The target is a thiol:disulfide interchange protein DsbD N-terminal domain-containing protein from Gammaproteobacteria.

Target sequence: MQHSSSSVIRTRRQALLAGCFLALMLPAGLDAQPGSSLFGGSRFLPVDQAFSYYTSLDSDSQISIHWTIAPGYYLYADKFSVSVSSPESESGELAFELPAGVAHNDEYFGDVTVFYDSLRISLQLPQTLTDSTEDIVLQLDYQGCAEAGLCYPPESREIPIYR

Starting minibinder: DEEERMLIMERFAFLLNQKKILDKLIKEGFTKEEAKEFLKGLVEGFLEFQKPLMEKYKKKYPKEHDFYEERYKNKLNQ

The predicted pose of the binder on its target:
């Protein structure tokens, strides 16, 4: 016999279970992350810690971007873009090479190709930039996610190259 | 302010991963209909209670907001 009393009990039990689940999604509720950040042990790294990189000038015409991807995180293959933002006379997209990626499916973009652990992106500078001694500023666009379900917004970074 | 930004990003992660949450509720003993009704209530409560914070987020990070909102709207059409 279902009465208001039984309905209230189910509602409280449902709320407790969902509260526990939400607490597991919240930074403060995770055992794996007590006090690891100023956000109360967030289960998600700040984006620059999840996806870090450095650049190298490999030759007069070749630049590499060296990625370190934190365990449990991944970068989308299809979301990389590199362009010249300075000098403005050379502005525009640059071609780059990616290694083979891994098939993945997530709730944000469905079937995708991604990178884990480490990645090197090779850029070839056009002749006009190679012939110049002017400093270059590149714009790097990228996007990645945590396996646990947070996808970071698209990121954009400027990369000064001094020569 | 960064805490508020991360909170909104995590709320969008919740909204976009509702199937995983539903599956966990069912595994814990809820019927499918009970789990769906409970998630509906949580989503409605989030949208109502977080409205001022969401508006602040939208004003400060409009491109991030548009990214998440587009994905969430696409989920609603499925």
């Amino acid at each position: 016999m279902q009465h208001s009393s039984s309905s209230v009990i189910r509602t409280r039990r449902q709320a407790l279970l969902a509260g526990c689940f939400l607490a597991l999604m919240l930074p403060a509720g995770l055992d794996a992350q007590p006090g690891s950040s100023l956000f109360g042990g967030s289960r998600f790294l700040p984006v620059d810690q999840a996806f870090s990189y450095y650049t190298s000038l490999d030759s007069d015409s070749q630049i590499s971007i060296h990625w370190t991807i934190a365990p449990g995180y991944y970068l989308y293959a299809d979301k990389f873009s590199v362009s010249v933002s300075s000098p403005e006379s050379e502005s525009g997209e640059l071609a780059f090479e990616l290694p083979a990626g891994v098939a993945h499916n997530d709730e944000y973009f469905g079937d995708v190709t991604v990178f884990y652990d480490s990645l090197r992106i090779s850029l070839q500078l056009p002749q006009t930039l190679t012939d110049s001694t002017e400093d270059i500023v590149l714009q790097l666009d990228y996007q990645g996610c945590a396996e646990a379900g947070l996808c970071y917004p698209p990121e954009s970074r400027e990369i000064p190259i001094y020569r | 302010d960064e805490e508020e930004r991360m909170l909104i990003m995590e709320r969008f992660a919740f909204l976009l991963n509702q199937k995983k949450i539903l599956d966990k509720l069912i595994k814990e003993g809820f019927t499918k209909e009970e789990a769906k009704e409970f998630l509906k209530g949580l989503v409605e409560g989030f949208l109502e209670f977080q409205k001022p914070l969401m508006e602040k987020y939208k004003k400060k990070y409009p491109k991030e907001h548009d990214f998440y909102e587009e994905r969430y709207k696409n989920k609603l059409n499925q």

All structures, and all judgments of whether an edit strengthened or weakened binding, were computed rather than measured.

## Step 1: Met6, Ala13 and Phe49

The binder's methionine 6 went to glutamine, alanine 13 to serine and phenylalanine 49 to glutamate. Relative to the starting design, these edits were predicted to strongly disfavor complex formation. On binder helix 1, Met6 had rested against the target's Phe44 and Ala13 against its Leu150, while Phe49 in helix 3 had no regular partner. Every replacement added polarity, but the variant could not be placed reliably, so the cause remained open. The starting design stayed the incumbent.

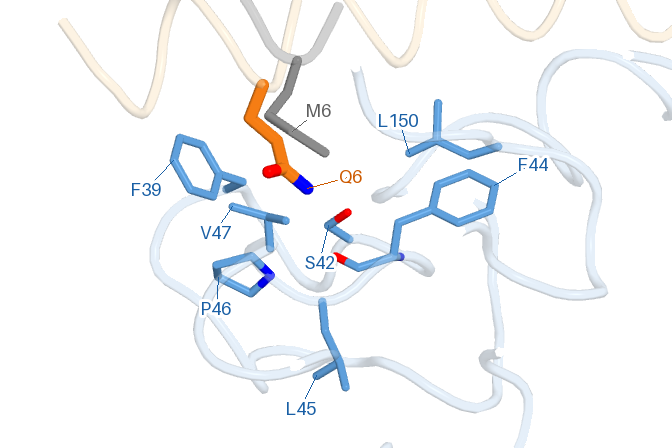
Methionine 6 to glutamine on the earlier pose, with the old side chain gray, the new one orange and target residues, including Phe44 and Leu150, blue. Throughout, dashed lines are the polar contacts of just the one model drawn; the text follows the consensus of the predictions, so the two can differ.

## Step 2: Glu3, Met6 and Met9

This step changed glutamate 3 to lysine, methionine 6 to isoleucine and methionine 9 to glutamate. The variant's predicted grip was far looser than before. No dependable pose emerged. Binder Met9 had lain against the target's Leu150, Tyr152 and Pro153, a nonpolar patch where burying a carboxylate should be costly. That was a plausible cause, though inseparable from the other edits.

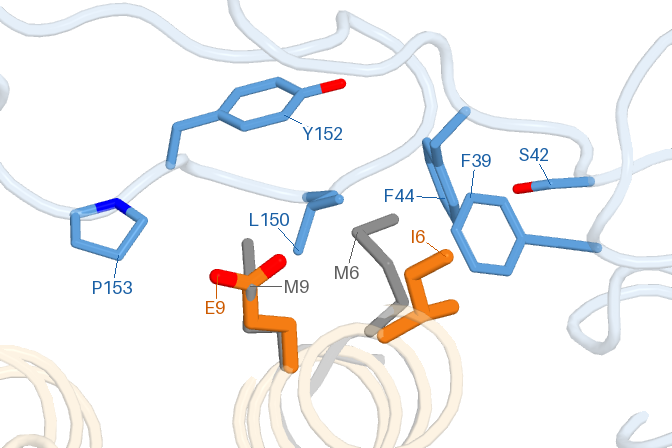
Methionine 9 to glutamate and methionine 6 to isoleucine on the earlier pose, with target Phe44, Leu150, Tyr152 and Pro153.

## Step 3: Glu3, Glu10 and Arg11

With glutamate 3 to leucine, glutamate 10 to proline and arginine 11 to lysine, the binder was expected to bind much less tightly. Of these residues, only Glu10 had consistently touched the target, at Phe44. Proline lacks the amide hydrogen that a helix relies on, so helix 1 may have been distorted, although there was no trustworthy pose to inspect.

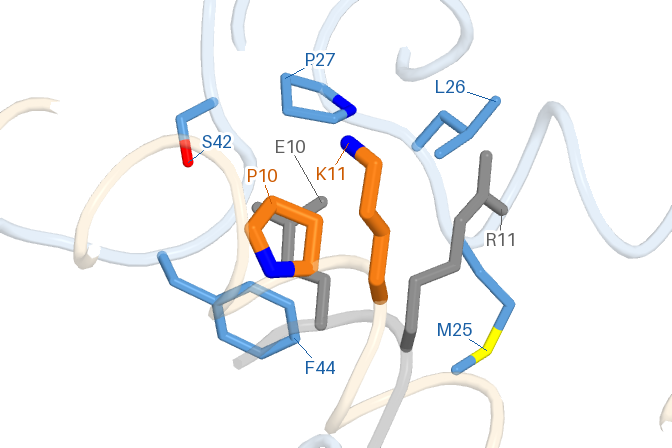
Glutamate 10 to proline and arginine 11 to lysine on the earlier pose, with target Met25, Pro27 and Phe44.

## Step 4: Glu10, Ala13 and Lys75

Against the incumbent, glutamate 10 to arginine, alanine 13 to proline and lysine 75 to arginine were computed to heavily disfavor the complex. The binder's placement became uncertain. Arginine could in principle have kept Lys75's salt bridge to target Glu107. The likelier problems were a mid-helix proline facing target Leu150 and a reversed charge beside target Phe44.

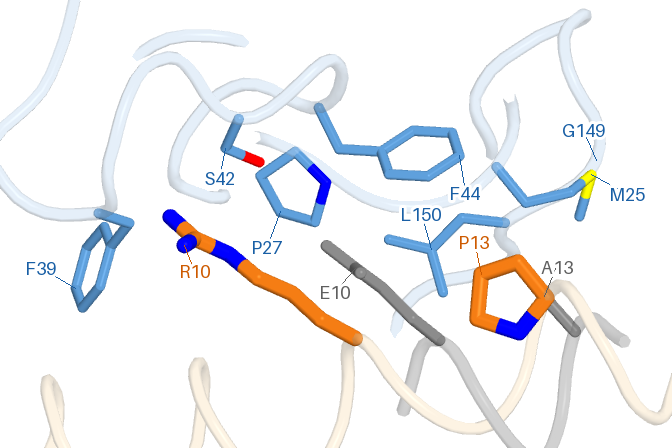
Glutamate 10 to arginine and alanine 13 to proline on the earlier pose, with target Phe39, Phe44 and Leu150.

## Step 5: Asn17, Glu28 and Phe67

Next came asparagine 17 to aspartate, glutamate 28 to aspartate and phenylalanine 67 to tyrosine. The modelled grip was much looser, with no convincing pose. Binder Asn17 had touched target Glu107 and hydrogen-bonded to the backbone of Gly149, so aspartate would have removed a donor and brought like charges together. Binder Phe67 had nestled among the target's Tyr108, Phe109, Gln143, Pro153 and Pro154, where an added hydroxyl may have fitted poorly.

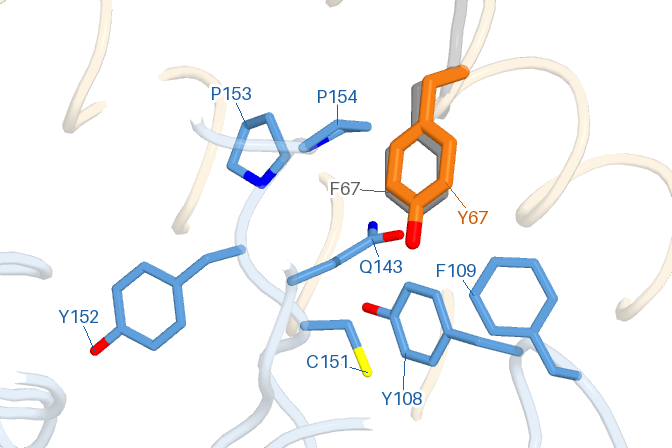
Phenylalanine 67 to tyrosine on the earlier pose, with target Tyr108, Phe109, Gln143, Pro153 and Pro154.

## Step 6: Met6, Lys36 and Arg71

With methionine 6 to glutamine, lysine 36 to glutamate and arginine 71 to methionine, the binder was expected to bind more tightly, and all three edits passed into the new incumbent. Where Met6 had simply leaned on target Phe44, Gln6 hydrogen-bonded to that residue's backbone and lay against Arg43. Met71 kept Arg71's packing with target Tyr108 but gave up the bond to its backbone and the contact with Phe109. Position 36 stayed outside the interface.

As the pose shifted, binder Glu3 formed a salt bridge with target Arg43 and binder Lys63 reached Pro153. The binder's Met9 moved from target Tyr152 and Pro153 to Phe44, which its Glu10 let go. An amide suits exposed loop backbone, making Gln6 an attractive explanation, but no edit was isolated.

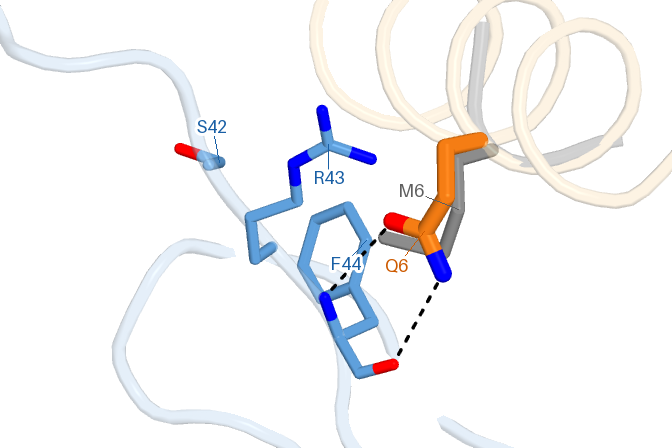
Methionine 6 to glutamine, with the old binder overlaid on the new pose beside target Ser42, Arg43 and Phe44.

## Step 7: Glu3, Phe30 and Tyr68

Relative to the incumbent, glutamate 3 to arginine, phenylalanine 30 to tyrosine and tyrosine 68 to serine were predicted to make complex formation far less favorable. Without a credible pose, only the old contacts offered clues. Arg3 would have faced target Arg43 with a like charge, and Ser68 was probably too short to reach target Leu150 or the Cys151 backbone. Tyr30 added a hydroxyl to a ring that had met target Arg13 and Leu17.

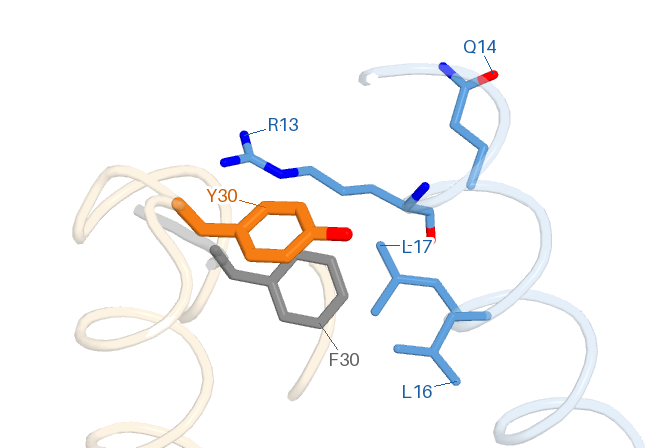
Phenylalanine 30 to tyrosine on the earlier pose, with target Arg13, Gln14, Leu16 and Leu17.

## Step 8: Phe30, Lys63 and Tyr68

The edits were phenylalanine 30 to methionine, lysine 63 to leucine and tyrosine 68 to phenylalanine. The computed grip was looser than the incumbent's. The binder adopted a different pose, in which none of the new residues held a steady contact. Leucine could not reproduce Lys63's salt bridge to target Glu155 or its bond to the Pro154 backbone, and phenylalanine lacked the hydroxyl for the target's Cys151 backbone. Those polar links may have helped set the orientation.

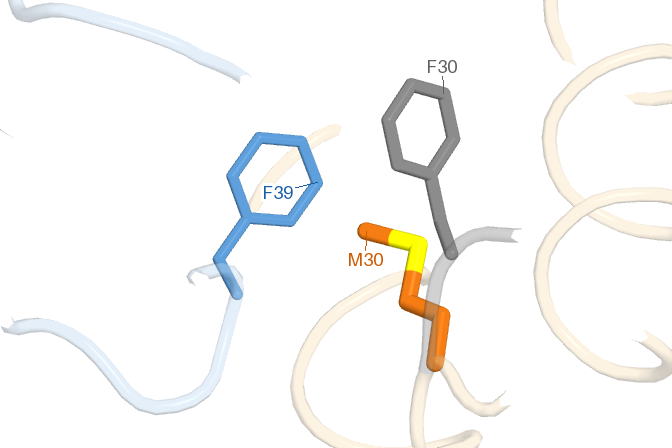
Phenylalanine 30 to methionine, with the old binder overlaid on the new pose and target Phe39 drawn.

## Step 9: Ala13, Gly45 and Phe46

With alanine 13 to serine, glycine 45 to leucine and phenylalanine 46 to asparagine, the binder was expected to bind far more tightly, and this variant became the incumbent. Ala13 had packed against target Leu150, whereas Ser13 only grazed it, along with Phe39, Tyr108 and Gly149. Positions 45 and 46 lost their faint touch on target Met25.

In the adjusted pose, binder Ile8, Met9 and Glu10 gained the target's Leu30, Tyr152 and Phe44, respectively. Binder Gln6, Met9 and Lys63 released target Arg43, Phe44 and the Pro154 backbone. The edited residues' own contacts did not explain so large a gain, though replacing glycine may have steadied helix 3. Since Gln6 and Ser13 were now both accommodated, suspicion for step 1 fell on Glu49, albeit in a different background.

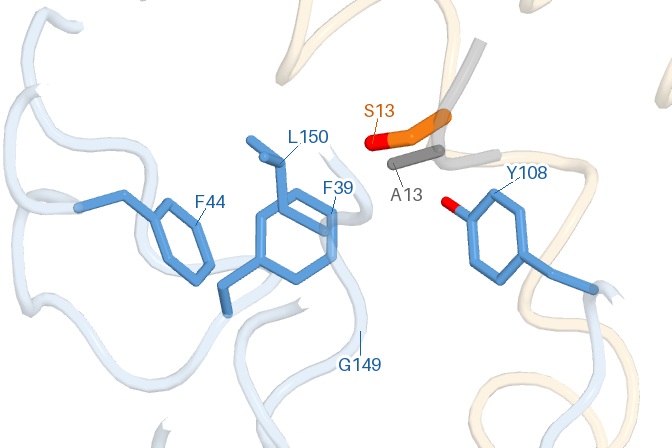
Alanine 13 to serine, with target Phe39, Phe44, Tyr108, Gly149 and Leu150.

## Step 10: Glu2, Glu3 and Glu10

Compared with the incumbent, glutamate 2 to alanine, glutamate 3 to isoleucine and glutamate 10 to aspartate were modelled as strongly disfavoring the complex. Glu10 had lain against target Phe39 and Phe44, but Asp10 merely brushed Met25, Arg43 and Phe44, suggesting that side-chain length mattered. Positions 2 and 3 lost their marginal contacts, and a shift drew binder Ile8 and Phe14 off target Leu30 and Leu38.

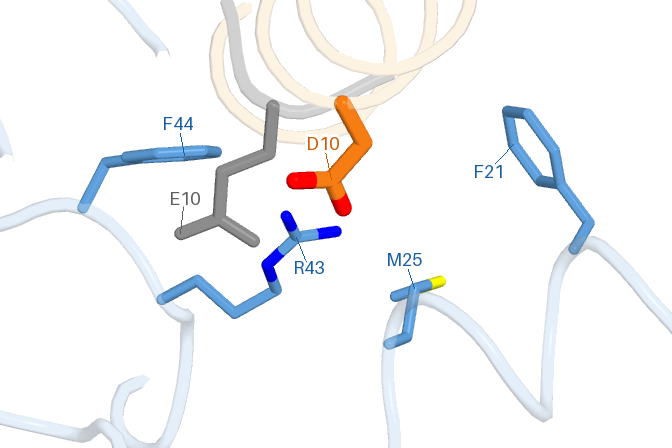
Glutamate 10 to aspartate, with the old binder overlaid on the new pose beside target Met25, Arg43 and Phe44.

## Step 11: Glu3, Phe30 and Phe49

This variant carried glutamate 3 to aspartate, phenylalanine 30 to isoleucine and phenylalanine 49 to tyrosine. Its predicted hold on the target was much looser. In a shifted pose, Asp3 gained a salt bridge to target Arg43, but Ile30 kept only Leu17 of the target's Arg13 and Leu17 patch, and Tyr49 lost Phe49's contact with target Met25. An exposed ion pair apparently could not repay the lost packing.

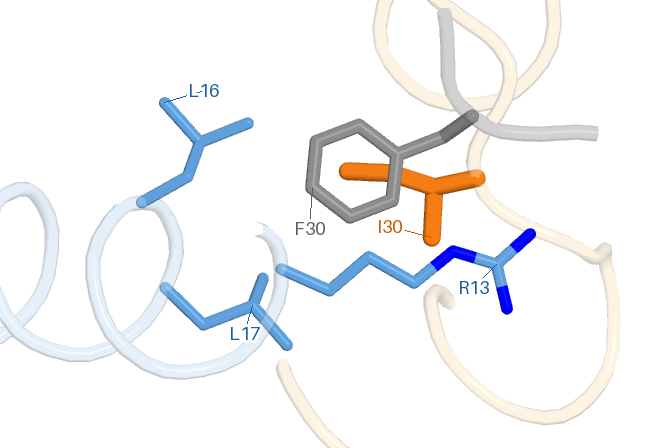
Phenylalanine 30 to isoleucine, with target Arg13, Leu16 and Leu17.

## Step 12: Arg11, Leu16 and Tyr57

With arginine 11 to tyrosine, leucine 16 to methionine and tyrosine 57 to leucine, much weaker binding was expected. Arg11 and Tyr57 had both covered target Leu30, and Leu16 had met target Tyr108. The pose moved, none of the replacements found a lasting partner, and binder Ile8 also left Leu30. Hydrophobic character alone seemed insufficient without the matching shape and reach.

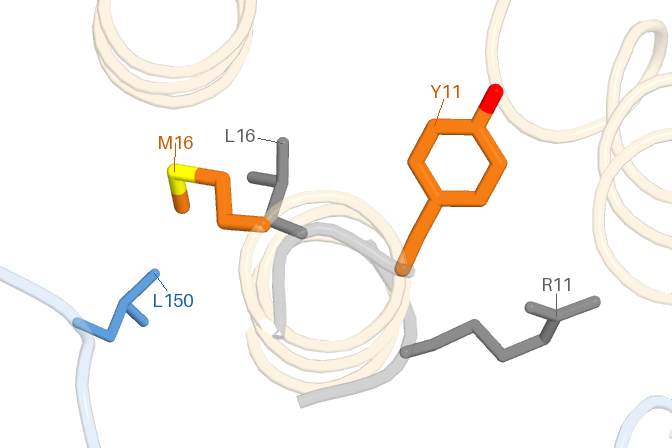
Arginine 11 to tyrosine and leucine 16 to methionine, with the old binder overlaid on the new pose and target Leu150 drawn.

## Step 13: Gln6, Glu10 and Tyr57

Relative to the incumbent, glutamine 6 to glutamate, glutamate 10 to asparagine and tyrosine 57 to leucine were predicted to sharply disfavor association. Glu6 retained the hydrogen bond to the target's Phe44 backbone and added contact with Arg43. The shorter Asn10 kept target Phe44 but lost Phe39, while Leu57 and the unedited Ile8 both came off target Leu30. Thinner coverage of these nonpolar residues was a reasonable explanation.

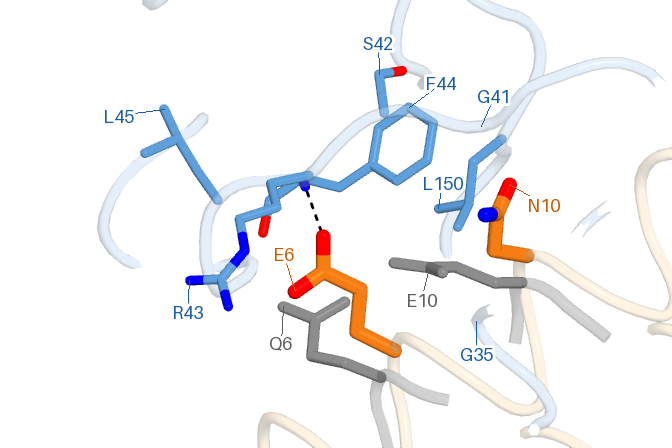
Glutamine 6 to glutamate and glutamate 10 to asparagine, with target Arg43, Phe44 and Leu150.

## Step 14: Phe14, Glu34 and Gln50

Here phenylalanine 14 went to methionine, glutamate 34 to aspartate and glutamine 50 to tryptophan. The modelled grip was far looser than before. Met14 lost the ring's contact with target Leu38, and Asp34 lost the salt bridge to target Arg13, perhaps for lack of reach. Trp50 found no partner in return, and the shifted pose broke the bonds from the backbone of binder Gln18 and Lys19 to target Glu107.

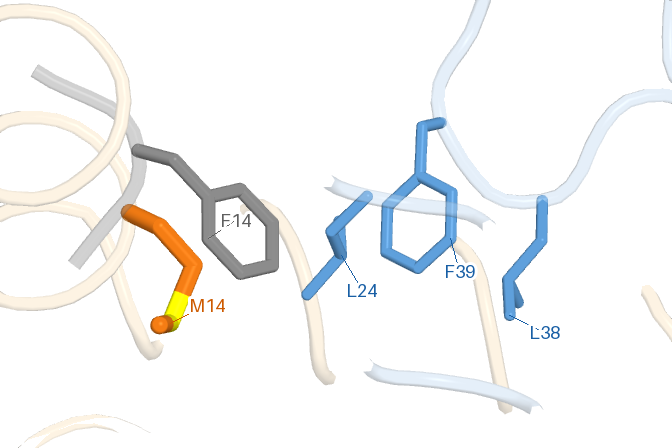
Phenylalanine 14 to methionine, with target Leu24, Leu38 and Phe39.

## Step 15: Asn17, Lys19 and Phe67

With asparagine 17 to tyrosine, lysine 19 to leucine and phenylalanine 67 to leucine, the binder was expected to bind far less tightly. Its position was unresolved. Tyrosine may have been too bulky for Asn17's place by target Phe39 and Gly149, and leucine offered no polar group where Lys19 had engaged target Asn105 and Glu107. Leu67 would also have filled less of the space between target Tyr108 and Pro153.

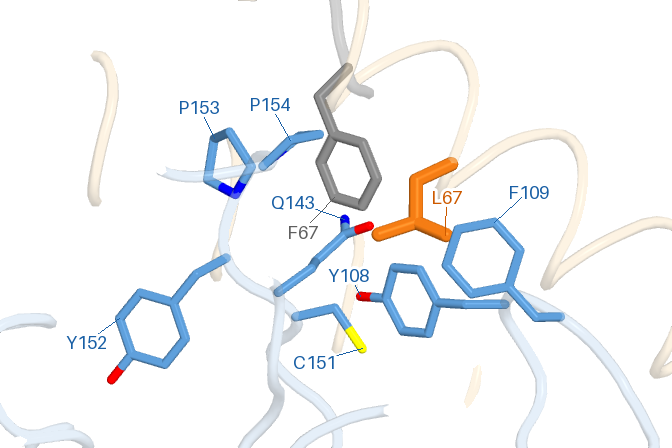
Phenylalanine 67 to leucine on the earlier pose, with target Tyr108, Cys151, Tyr152, Pro153 and Pro154.

## Step 16: Leu7, Phe38 and Phe67

Against the incumbent, leucine 7 to isoleucine, phenylalanine 38 to tryptophan and phenylalanine 67 to glutamine were computed to greatly disfavor complex formation. Phe67 had spanned target Tyr108 and the stretch from Cys151 to Pro154, but Gln67 retained only Pro153, consistent with a site that prefers a broad nonpolar ring. In the shifted pose, binder residue 38 also moved from target Leu17 to Ala18, and residue 7 lost its glancing touch on target Leu30.

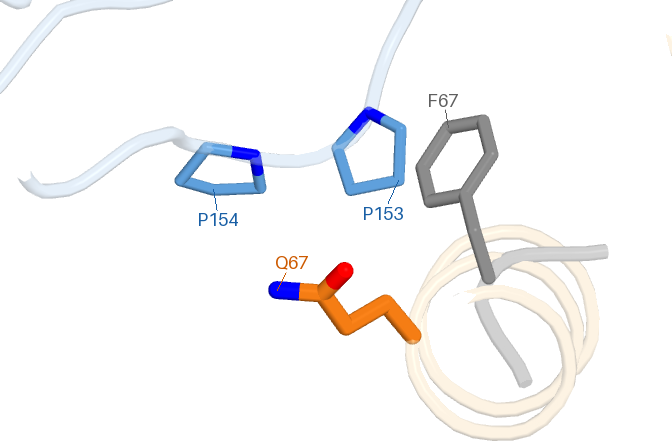
Phenylalanine 67 to glutamine, with the old binder overlaid on the new pose beside target Pro153 and Pro154.

## Step 17: Glu10, Asn17 and Met71

The edits were glutamate 10 to glycine, asparagine 17 to lysine and methionine 71 to glutamine. The predicted grip was much looser, and no reliable pose was found. Glycine removed the side chain lying on target Phe39 and Phe44 and may have loosened helix 1. Lysine replaced the compact amide at target Gly149, while glutamine brought polarity to target Tyr108 and Phe109. Any of these could have contributed.

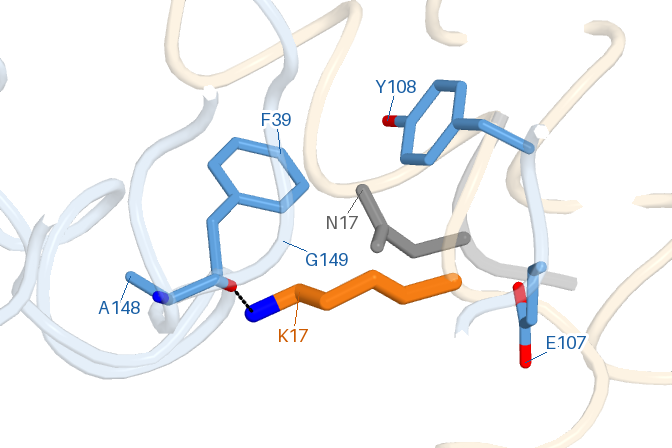
Asparagine 17 to lysine, with target Phe39, Glu107, Tyr108, Ala148 and Gly149.

## Step 18: Gln18, Leu42 and Glu64

With glutamine 18 to glutamate, leucine 42 to proline and glutamate 64 to isoleucine, far weaker binding was expected. The variant had no well-defined placement. Gln18 had bonded through its backbone to target Glu107, so an acid there risked repulsion, and Glu64 had rested on target Pro153. Leu42 had no steady partner, but proline could have disrupted helix 3.

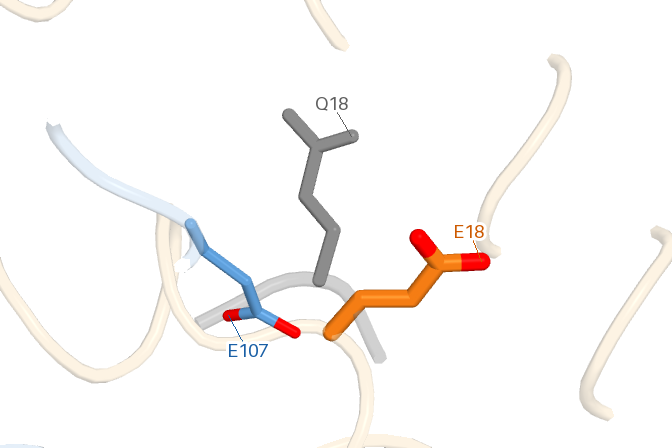
Glutamine 18 to glutamate, with target Glu107.

## What the target wants from a binder

The best design came from step 9 and was predicted to bind far better than the start. It carried methionine 6 to glutamine, alanine 13 to serine, lysine 36 to glutamate, glycine 45 to leucine, phenylalanine 46 to asparagine and arginine 71 to methionine.

Final sequence: DEEERQLIMERFSFLLNQKKILDKLIKEGFTKEEAEEFLKGLVELNLEFQKPLMEKYKKKYPKEHDFYEEMYKNKLNQ

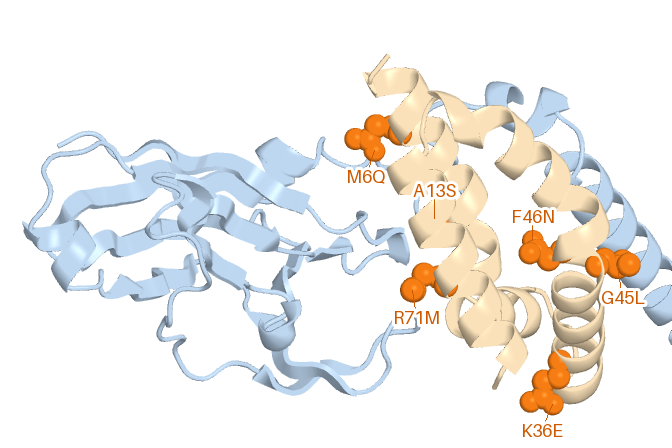
The final complex, with the target pale blue, the binder pale orange and side chains that differ from the start as orange spheres.

Because the edits came in groups, preferences at single positions remained inferences. The predictions favored nonpolar coverage of target Tyr108, Phe109 and Leu150 through Pro154, supplied by binder Met9, Leu16, Phe67 and Met71. They also favored binder Ile8, Arg11 and Tyr57 around target Leu30, the full length of binder Glu10 across target Phe39 and Phe44, and phenyl rings at binder positions 14, 30, 38 and 49 against target Leu38, Leu17 and Met25.

Around that packing, the favored design placed the amides of Gln6 and Asn17 and the hydroxyl of Tyr68 against the target backbone at Phe44, Gly149 and Cys151. The backbone of its residues 18 to 20 held target Glu107, and its Glu34, Lys63 and Lys75 paired with target Arg13, Glu155 and Glu107, respectively.

The predictions disfavored variants with prolines inside helices, new acids facing target Leu150 or Glu107, shorter side chains at binder positions 10 and 57, or any of the tested replacements for binder Asn17, Phe30, Phe67 and Tyr68.